The target is a MerR family transcriptional regulator from Pseudomonas aeruginosa.

Target sequence: MKIGELAKLTGLATSRIRFYEASGLIRSQRKANGYRDYAADTVWILELVTGARGAGFSLEEIARLLPSGDGAWQHGELLEGLRRKVAEIEALQRRLEQNKAQLLVAIER

The starting design, a 90-residue minibinder: PPPSLFGILKRLARKFSGLRKSDLSEAEKAEARRRAGRKLDELERRWVAALDDEDLDEAERERRAAEIIAETFAKMTPDEIAALLDAFLQ

The predicted pose of the binder on its target:
């Protein structure tokens, strides 16, 4: 999807979406026509980031919880680090689900 | 591609690949992570404000955004940079 549609679905300004892309928290692909294309799961990532930010987590803390997109975690050589990350994510998941539910209620007004 | 936070971190990771099997305690590492987090949050605010600046054209917005990244990293200690590398390039 294009950045404008992503902004509508998430309620984020395009400048903030571009920041998260520049920081590596989300990714886009360039299409042949020069537009940036974002995968549908990008909405979930942005909702997660927004919810965690609203709960008072820094971007550094959030980045530690999200999988890297450059393949470092897919090499298998950091298996113990992945297990620790999963445990941290599980604890944060409970808090983020509460925040997500509150946001979804606000959107339905 | 133009310099980005992620691109800068990838270049730093290569330059500092042997950097910092740190002799810091866990408490010192946690403090460095908190300092890095505050600087990154400030970076986000400044970066977004630059891209939203209606007095600048798109090229100026991108140059200002790149400058804000460079200024932020110039203020970071090696321990803070290591914390960001651990967080983003894990």

The target's site is mostly helical. Its hydrophobic F19 and L59 lie among charged residues, including R16, R18, R53, E60 and R64. Mutations below always belong to the binder. All structures and changes in binding are predictions, with nothing measured.

## Round 1

What do E44→D and L51→F, both in helix 2, do to the starting design?

Predicted binding is greatly reduced, and no reliable pose emerges. E44 forms salt bridges with target R16 and R53 and a hydrogen bond with Y20. The shorter aspartate may not reach them, though added bulk at position 51 could also matter.

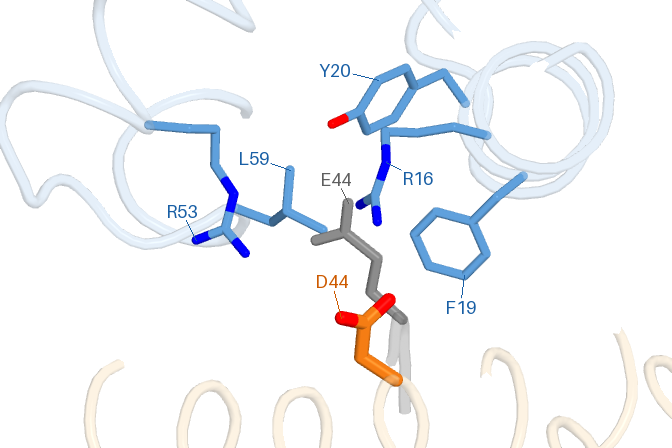
E44→D overlaid on the earlier pose, with the old side chain gray, the new orange, and target R16, F19, Y20, R53 and L59 blue. Only one of the repeated predictions is pictured each time, with dashes for its possible hydrogen bonds; only those that persist from model to model count as bonds in the text.

## Round 2

What if helices 2 and 3 trade residues, through W47→E and E62→W?

The modelled interface deteriorates sharply, leaving the binder's placement uncertain. The swap probably sacrifices both W47's packing against target R18, F19 and A22 and E62's salt bridge to that same arginine.

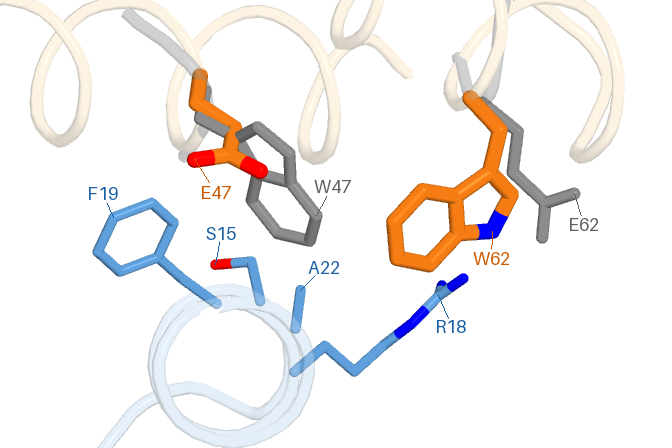
W47→E and E62→W on the earlier pose, beside target R18, F19 and A22.

## Round 3

How do L5→V, G37→S, F88→M and Q90→K fare together?

They are computed to be unfavorable. In the running best, F88 in helix 4 rests against target S23, L25 and A63, while the terminal Q90 hydrogen-bonds to target backbone. Either interaction might suffer, but without a dependable pose the cause stays open.

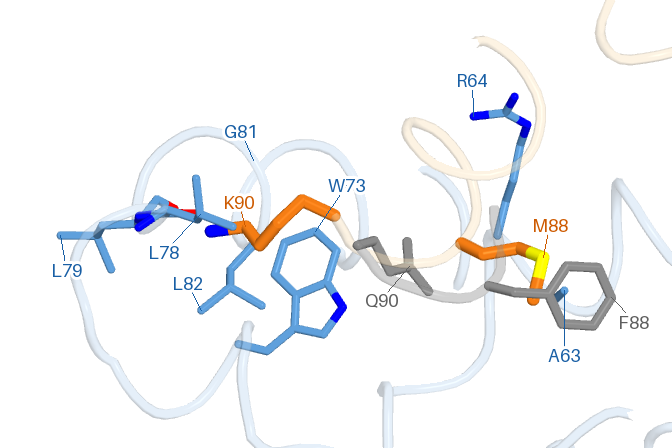
Q90→K and F88→M on the earlier pose, with target residues including A63 and R64.

## Round 4

What comes of enlarging two helix 2 residues with V48→I and L51→Y?

The pair is expected to hurt. Position 48 keeps target R16 but exchanges S15 for F19, and Y51 retains leucine's partners, target S15 and R18. Contacts also rearrange near the binder's N-terminus, suggesting that the extra bulk alters its seating.

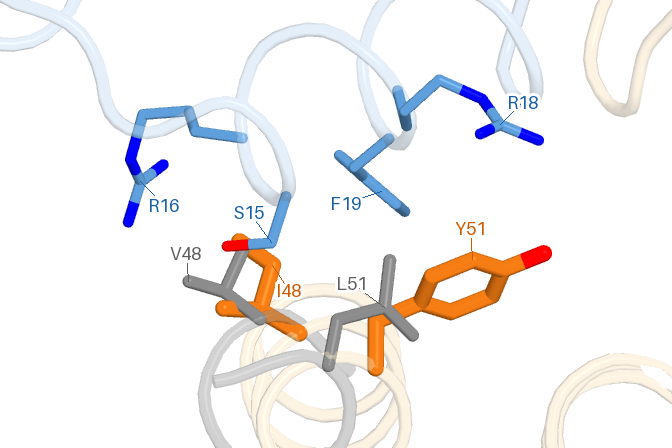
V48→I and L51→Y beside target S15, R16, R18 and F19.

## Round 5

What follows from W47→L, L51→M, E62→K and F88→R?

Predicted binding is much reduced, with no trustworthy pose. K62 puts a positive charge where glutamate pairs with target R18, and aromatic packing residues disappear from positions 47 and 88. Any of these could contribute.

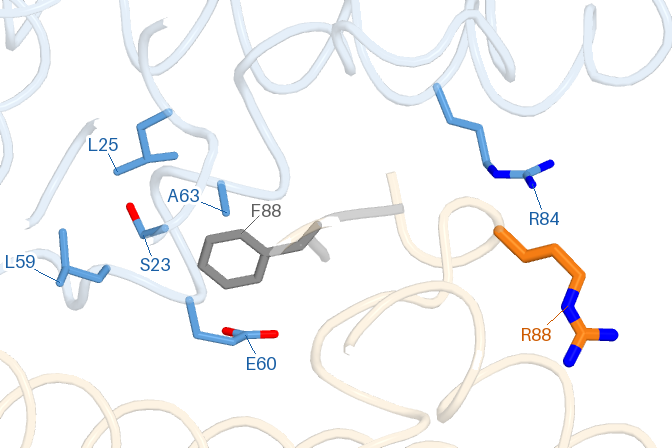
F88→R on the earlier pose, among target S23, L25, L59 and A63.

## Round 6

How does the design respond to L5→I, W47→H, D52→E and F88→L?

The modelled interface deteriorates, and the binder shifts. I5 and E52 preserve their hydrogen bonds. However, H47 keeps only target F19, losing R18 and A22, and L88 merely grazes the target, so poorer packing by these smaller residues is a plausible cause.

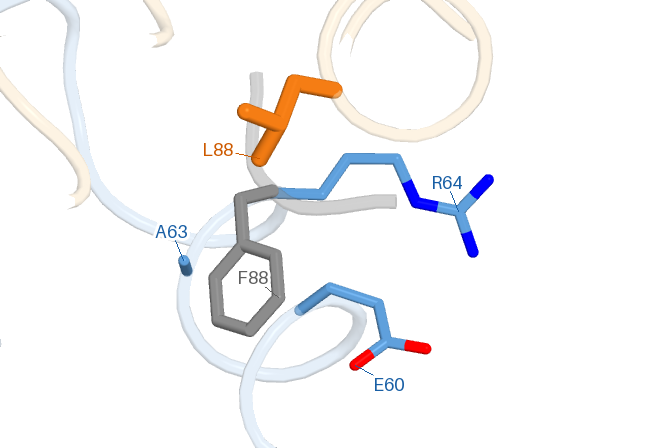
F88→L near target E60, A63 and R64, with the old binder overlaid on the new pose.

## Round 7

What is the effect of E44→L with W47→F in helix 2?

It is predicted to be very harmful, and the binder cannot be placed reliably. Leucine cannot reproduce E44's polar bonds to target R16, Y20 and R53. That is a likely explanation, and F47 cannot be judged separately here.

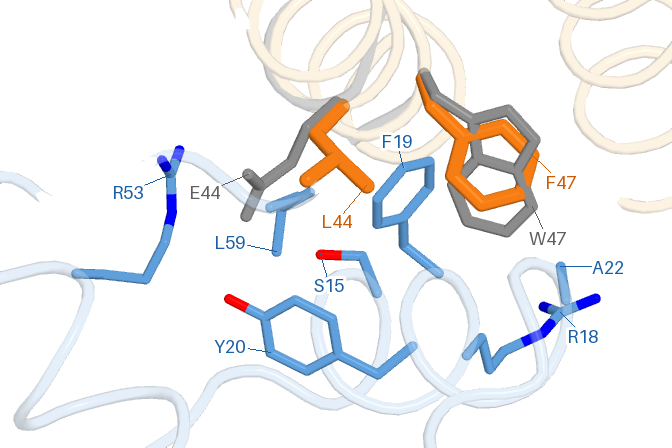
E44→L and W47→F on the earlier pose, near target R18, F19, Y20 and R53.

## Round 8

Do the conservative mutations D41→E and L84→I make a difference?

They are computed to be strongly unfavorable, yielding no credible pose. D41 pairs with target R53 and hydrogen-bonds to the backbone of L59, a geometry that a longer acid may spoil. Alternatively, isoleucine's branching near the backbone may disturb helix 4, where L84 meets target E60.

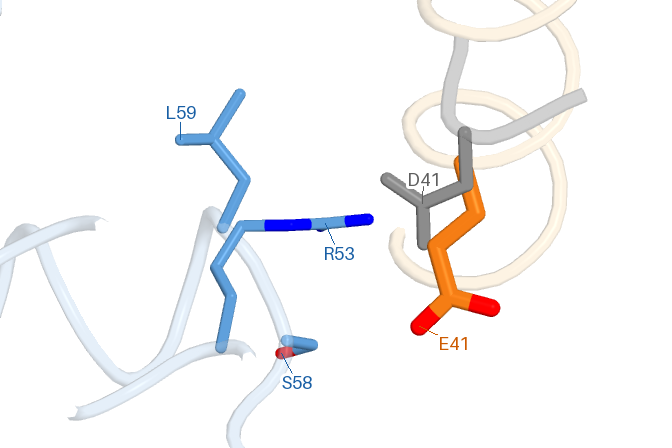
D41→E beside target R53, S58 and L59.

## Round 9

What happens when helix 2 receives R33→W and D41→P?

Predicted binding falls steeply, and the pose is unresolved. Proline removes the charge facing target R53 and tends to break helices. Tryptophan may also fit poorly where R33 lies against target E60 and R64.

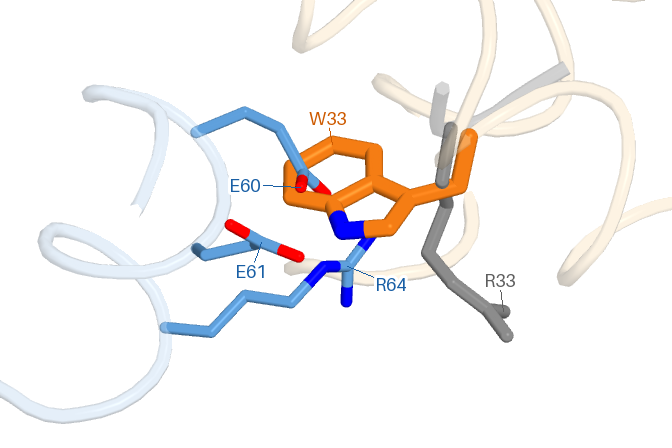
R33→W on the earlier pose, near target E60, E61 and R64.

## Round 10

R33→K keeps a charge and W47→Y keeps an aromatic ring, so how does the pair compare?

Predicted binding is reduced, and the placement is doubtful. Lysine may not match arginine's packing against target E60 and R64, or tyrosine's hydroxyl may sit badly near target F19 and A22.

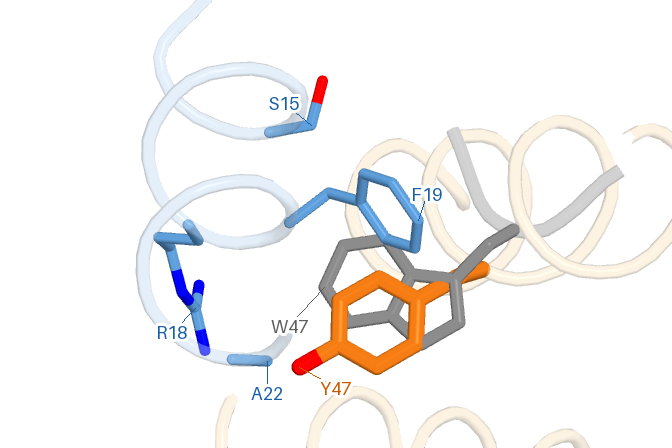
W47→Y beside target S15, R18, F19 and A22.

## Round 11

What if a negative charge moves from helix 3 to helix 4, through E62→N and A87→E?

This is expected to hurt badly, and no clear pose results. Neutral asparagine cannot form the salt bridge to target R18, while glutamate may be crowded or repelled where the small A87 meets target E60.

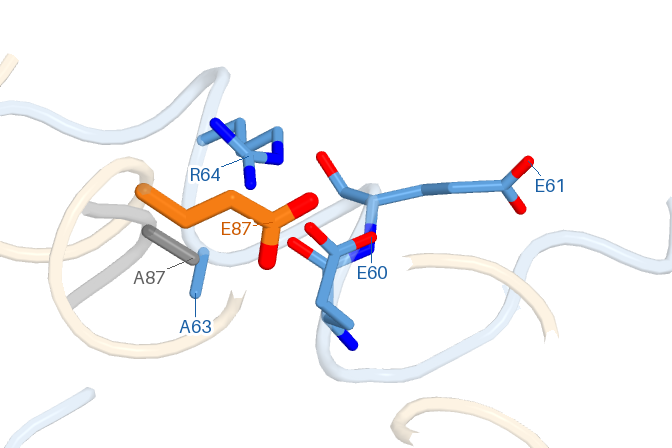
A87→E on the earlier pose, near target E60, E61, A63 and R64.

## Round 12

What do L5→M and F6→L do at the start of helix 1?

Predicted binding is improved, making this the running best. Both positions keep their backbone hydrogen bonds to target A22, and M5 still touches target S23. L6 loses the ring's packing against target S23 and G24, so the contacts do not explain the gain.

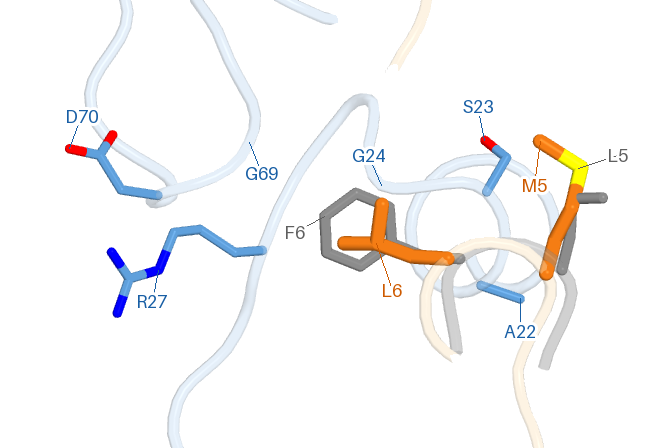
L5→M and F6→L beside target A22, S23 and G24.

## Round 13

How does this running best take R33→L and F88→L?

The modelled interface deteriorates severely, with no dependable pose. Leucine may be too short to replace R33 along target E60 and R64. F88→L also features in round 6, hinting that the ring matters, though neither round isolates it.

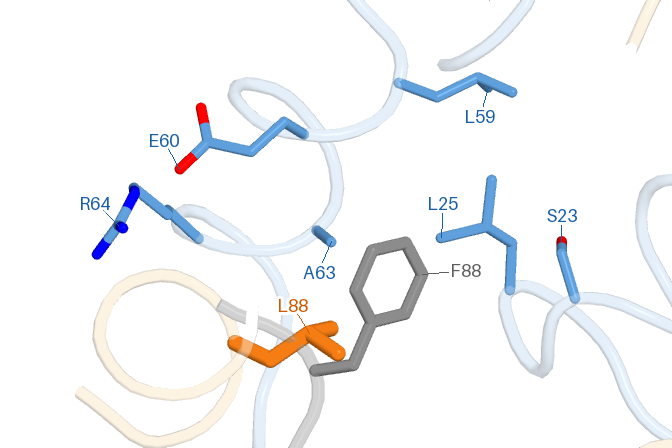
F88→L on the earlier pose, among target S23, L25, L59 and A63.

## Round 14

What results from W47→F and L51→M, a turn apart in helix 2?

The pair is predicted to be helpful, and both are carried forward. F47 contacts target R18, F19 and A22, whereas W47 by now misses the alanine. Flexible M51 keeps target S15 and R18. A snugger fit may outweigh the loss of L6's backbone bond to target A22 and E44's contact with target L59. This also points toward E44→L as the problem in round 7.

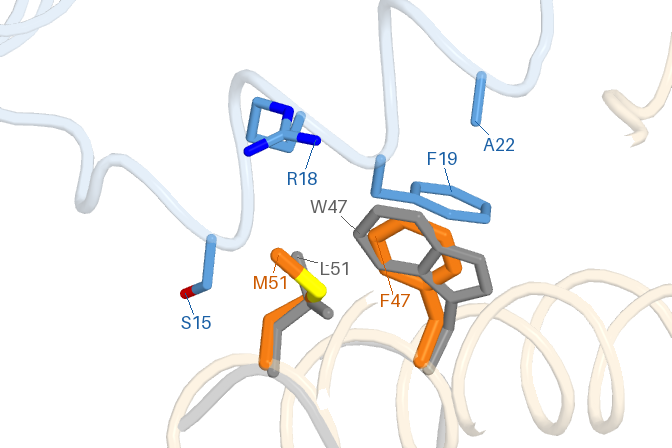
W47→F and L51→M beside target S15, R18, F19 and A22.

## Round 15

Where do L6→I and I68→A leave the design?

Predicted binding is essentially unchanged, so neither is kept. Either isomer at position 6 touches target G24, and position 68 in helix 3 has no lasting target contact before or after.

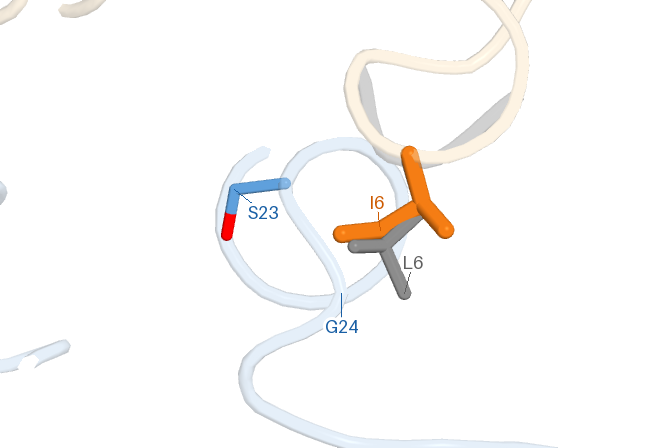
L6→I beside target S23 and G24.

## Round 16

What about D41→R, F47→A, A87→E and F88→W together?

They are computed to be highly unfavorable, and the binder finds no convincing pose. Arginine probably repels target R53, alanine removes the ring covering target F19, and larger helix 4 residues may crowd target E60, A63 and R64.

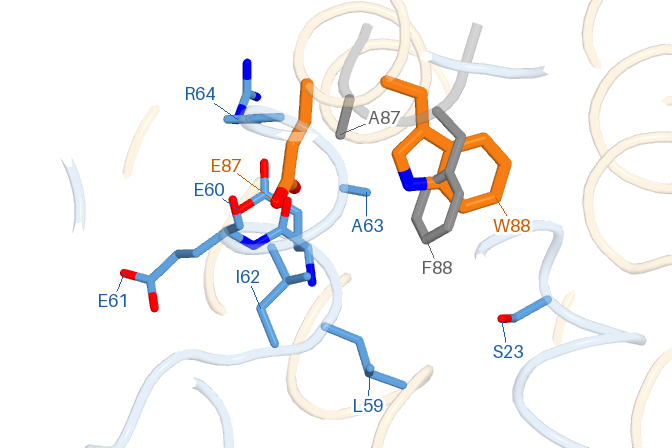
F88→W and A87→E on the earlier pose, near target L59, E60, A63 and R64.

## Round 17

How does L6→I fare alongside K10→R, K21→F and D79→N?

The modelled interface improves, and all four are kept. I6 touches target S23 as well as G24. R10 and N79 make no persistent target contact, and F21, in a loop, only brushes target R64. Elsewhere, binder R33 and E62 gain salt bridges to target E60 and R36 respectively, and binder D86 settles against target R64. The benefit may therefore be indirect, and no single mutation can be credited.

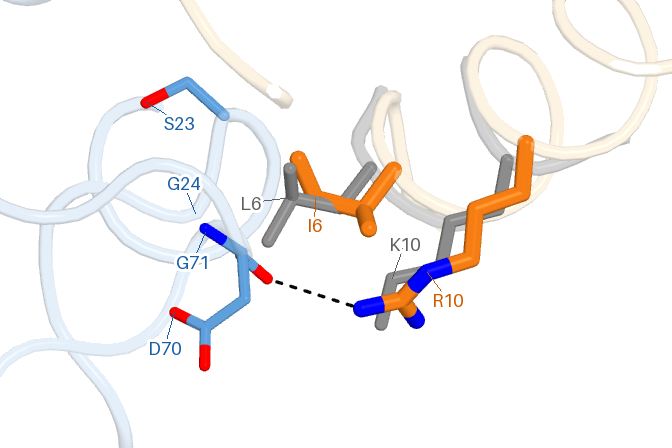
L6→I and K10→R with target S23, G24, D70 and G71.

## What the target wants

The overall best design comes from round 17 and is predicted to bind far better than the start. It carries L5→M, F6→I, K10→R, K21→F, W47→F, L51→M and D79→N.

Its sequence: PPPSMIGILRRLARKFSGLRFSDLSEAEKAEARRRAGRKLDELERRFVAAMDDEDLDEAERERRAAEIIAETFAKMTPNEIAALLDAFLQ

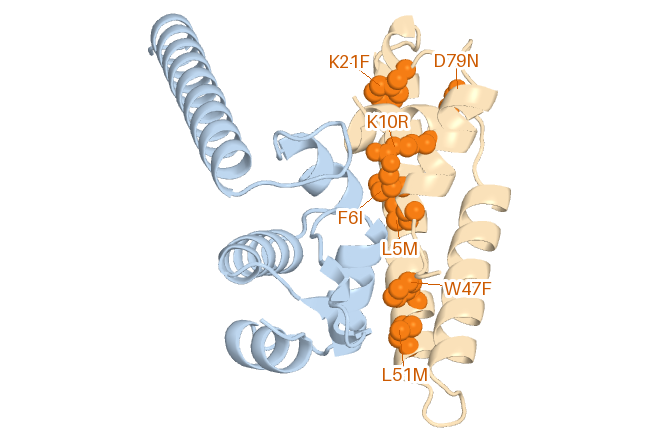
The final complex, with the target pale blue, the binder pale orange and side chains that differ from the start as orange spheres.

The predictions favor acids facing the target's arginines: binder D41 for R53, E44 for R16 and R53, E58 and E62 for R18, and D86 for R64. They also favor hydrophobic packing, with F47 against target F19, V48 and M51 beside target S15, and small A87 and aromatic F88 along target residues 59 to 64. In helix 1, nonpolar M5 and I6 suit the edge around target S23.

Because mutations always come in groups, individual preferences remain inferences. Still, the predictions argue against resizing or removing the acids at binder positions 41, 44 and 62, losing the ring at 47, replacing R33 or F88, placing an aromatic at 51, or putting glutamate at 87.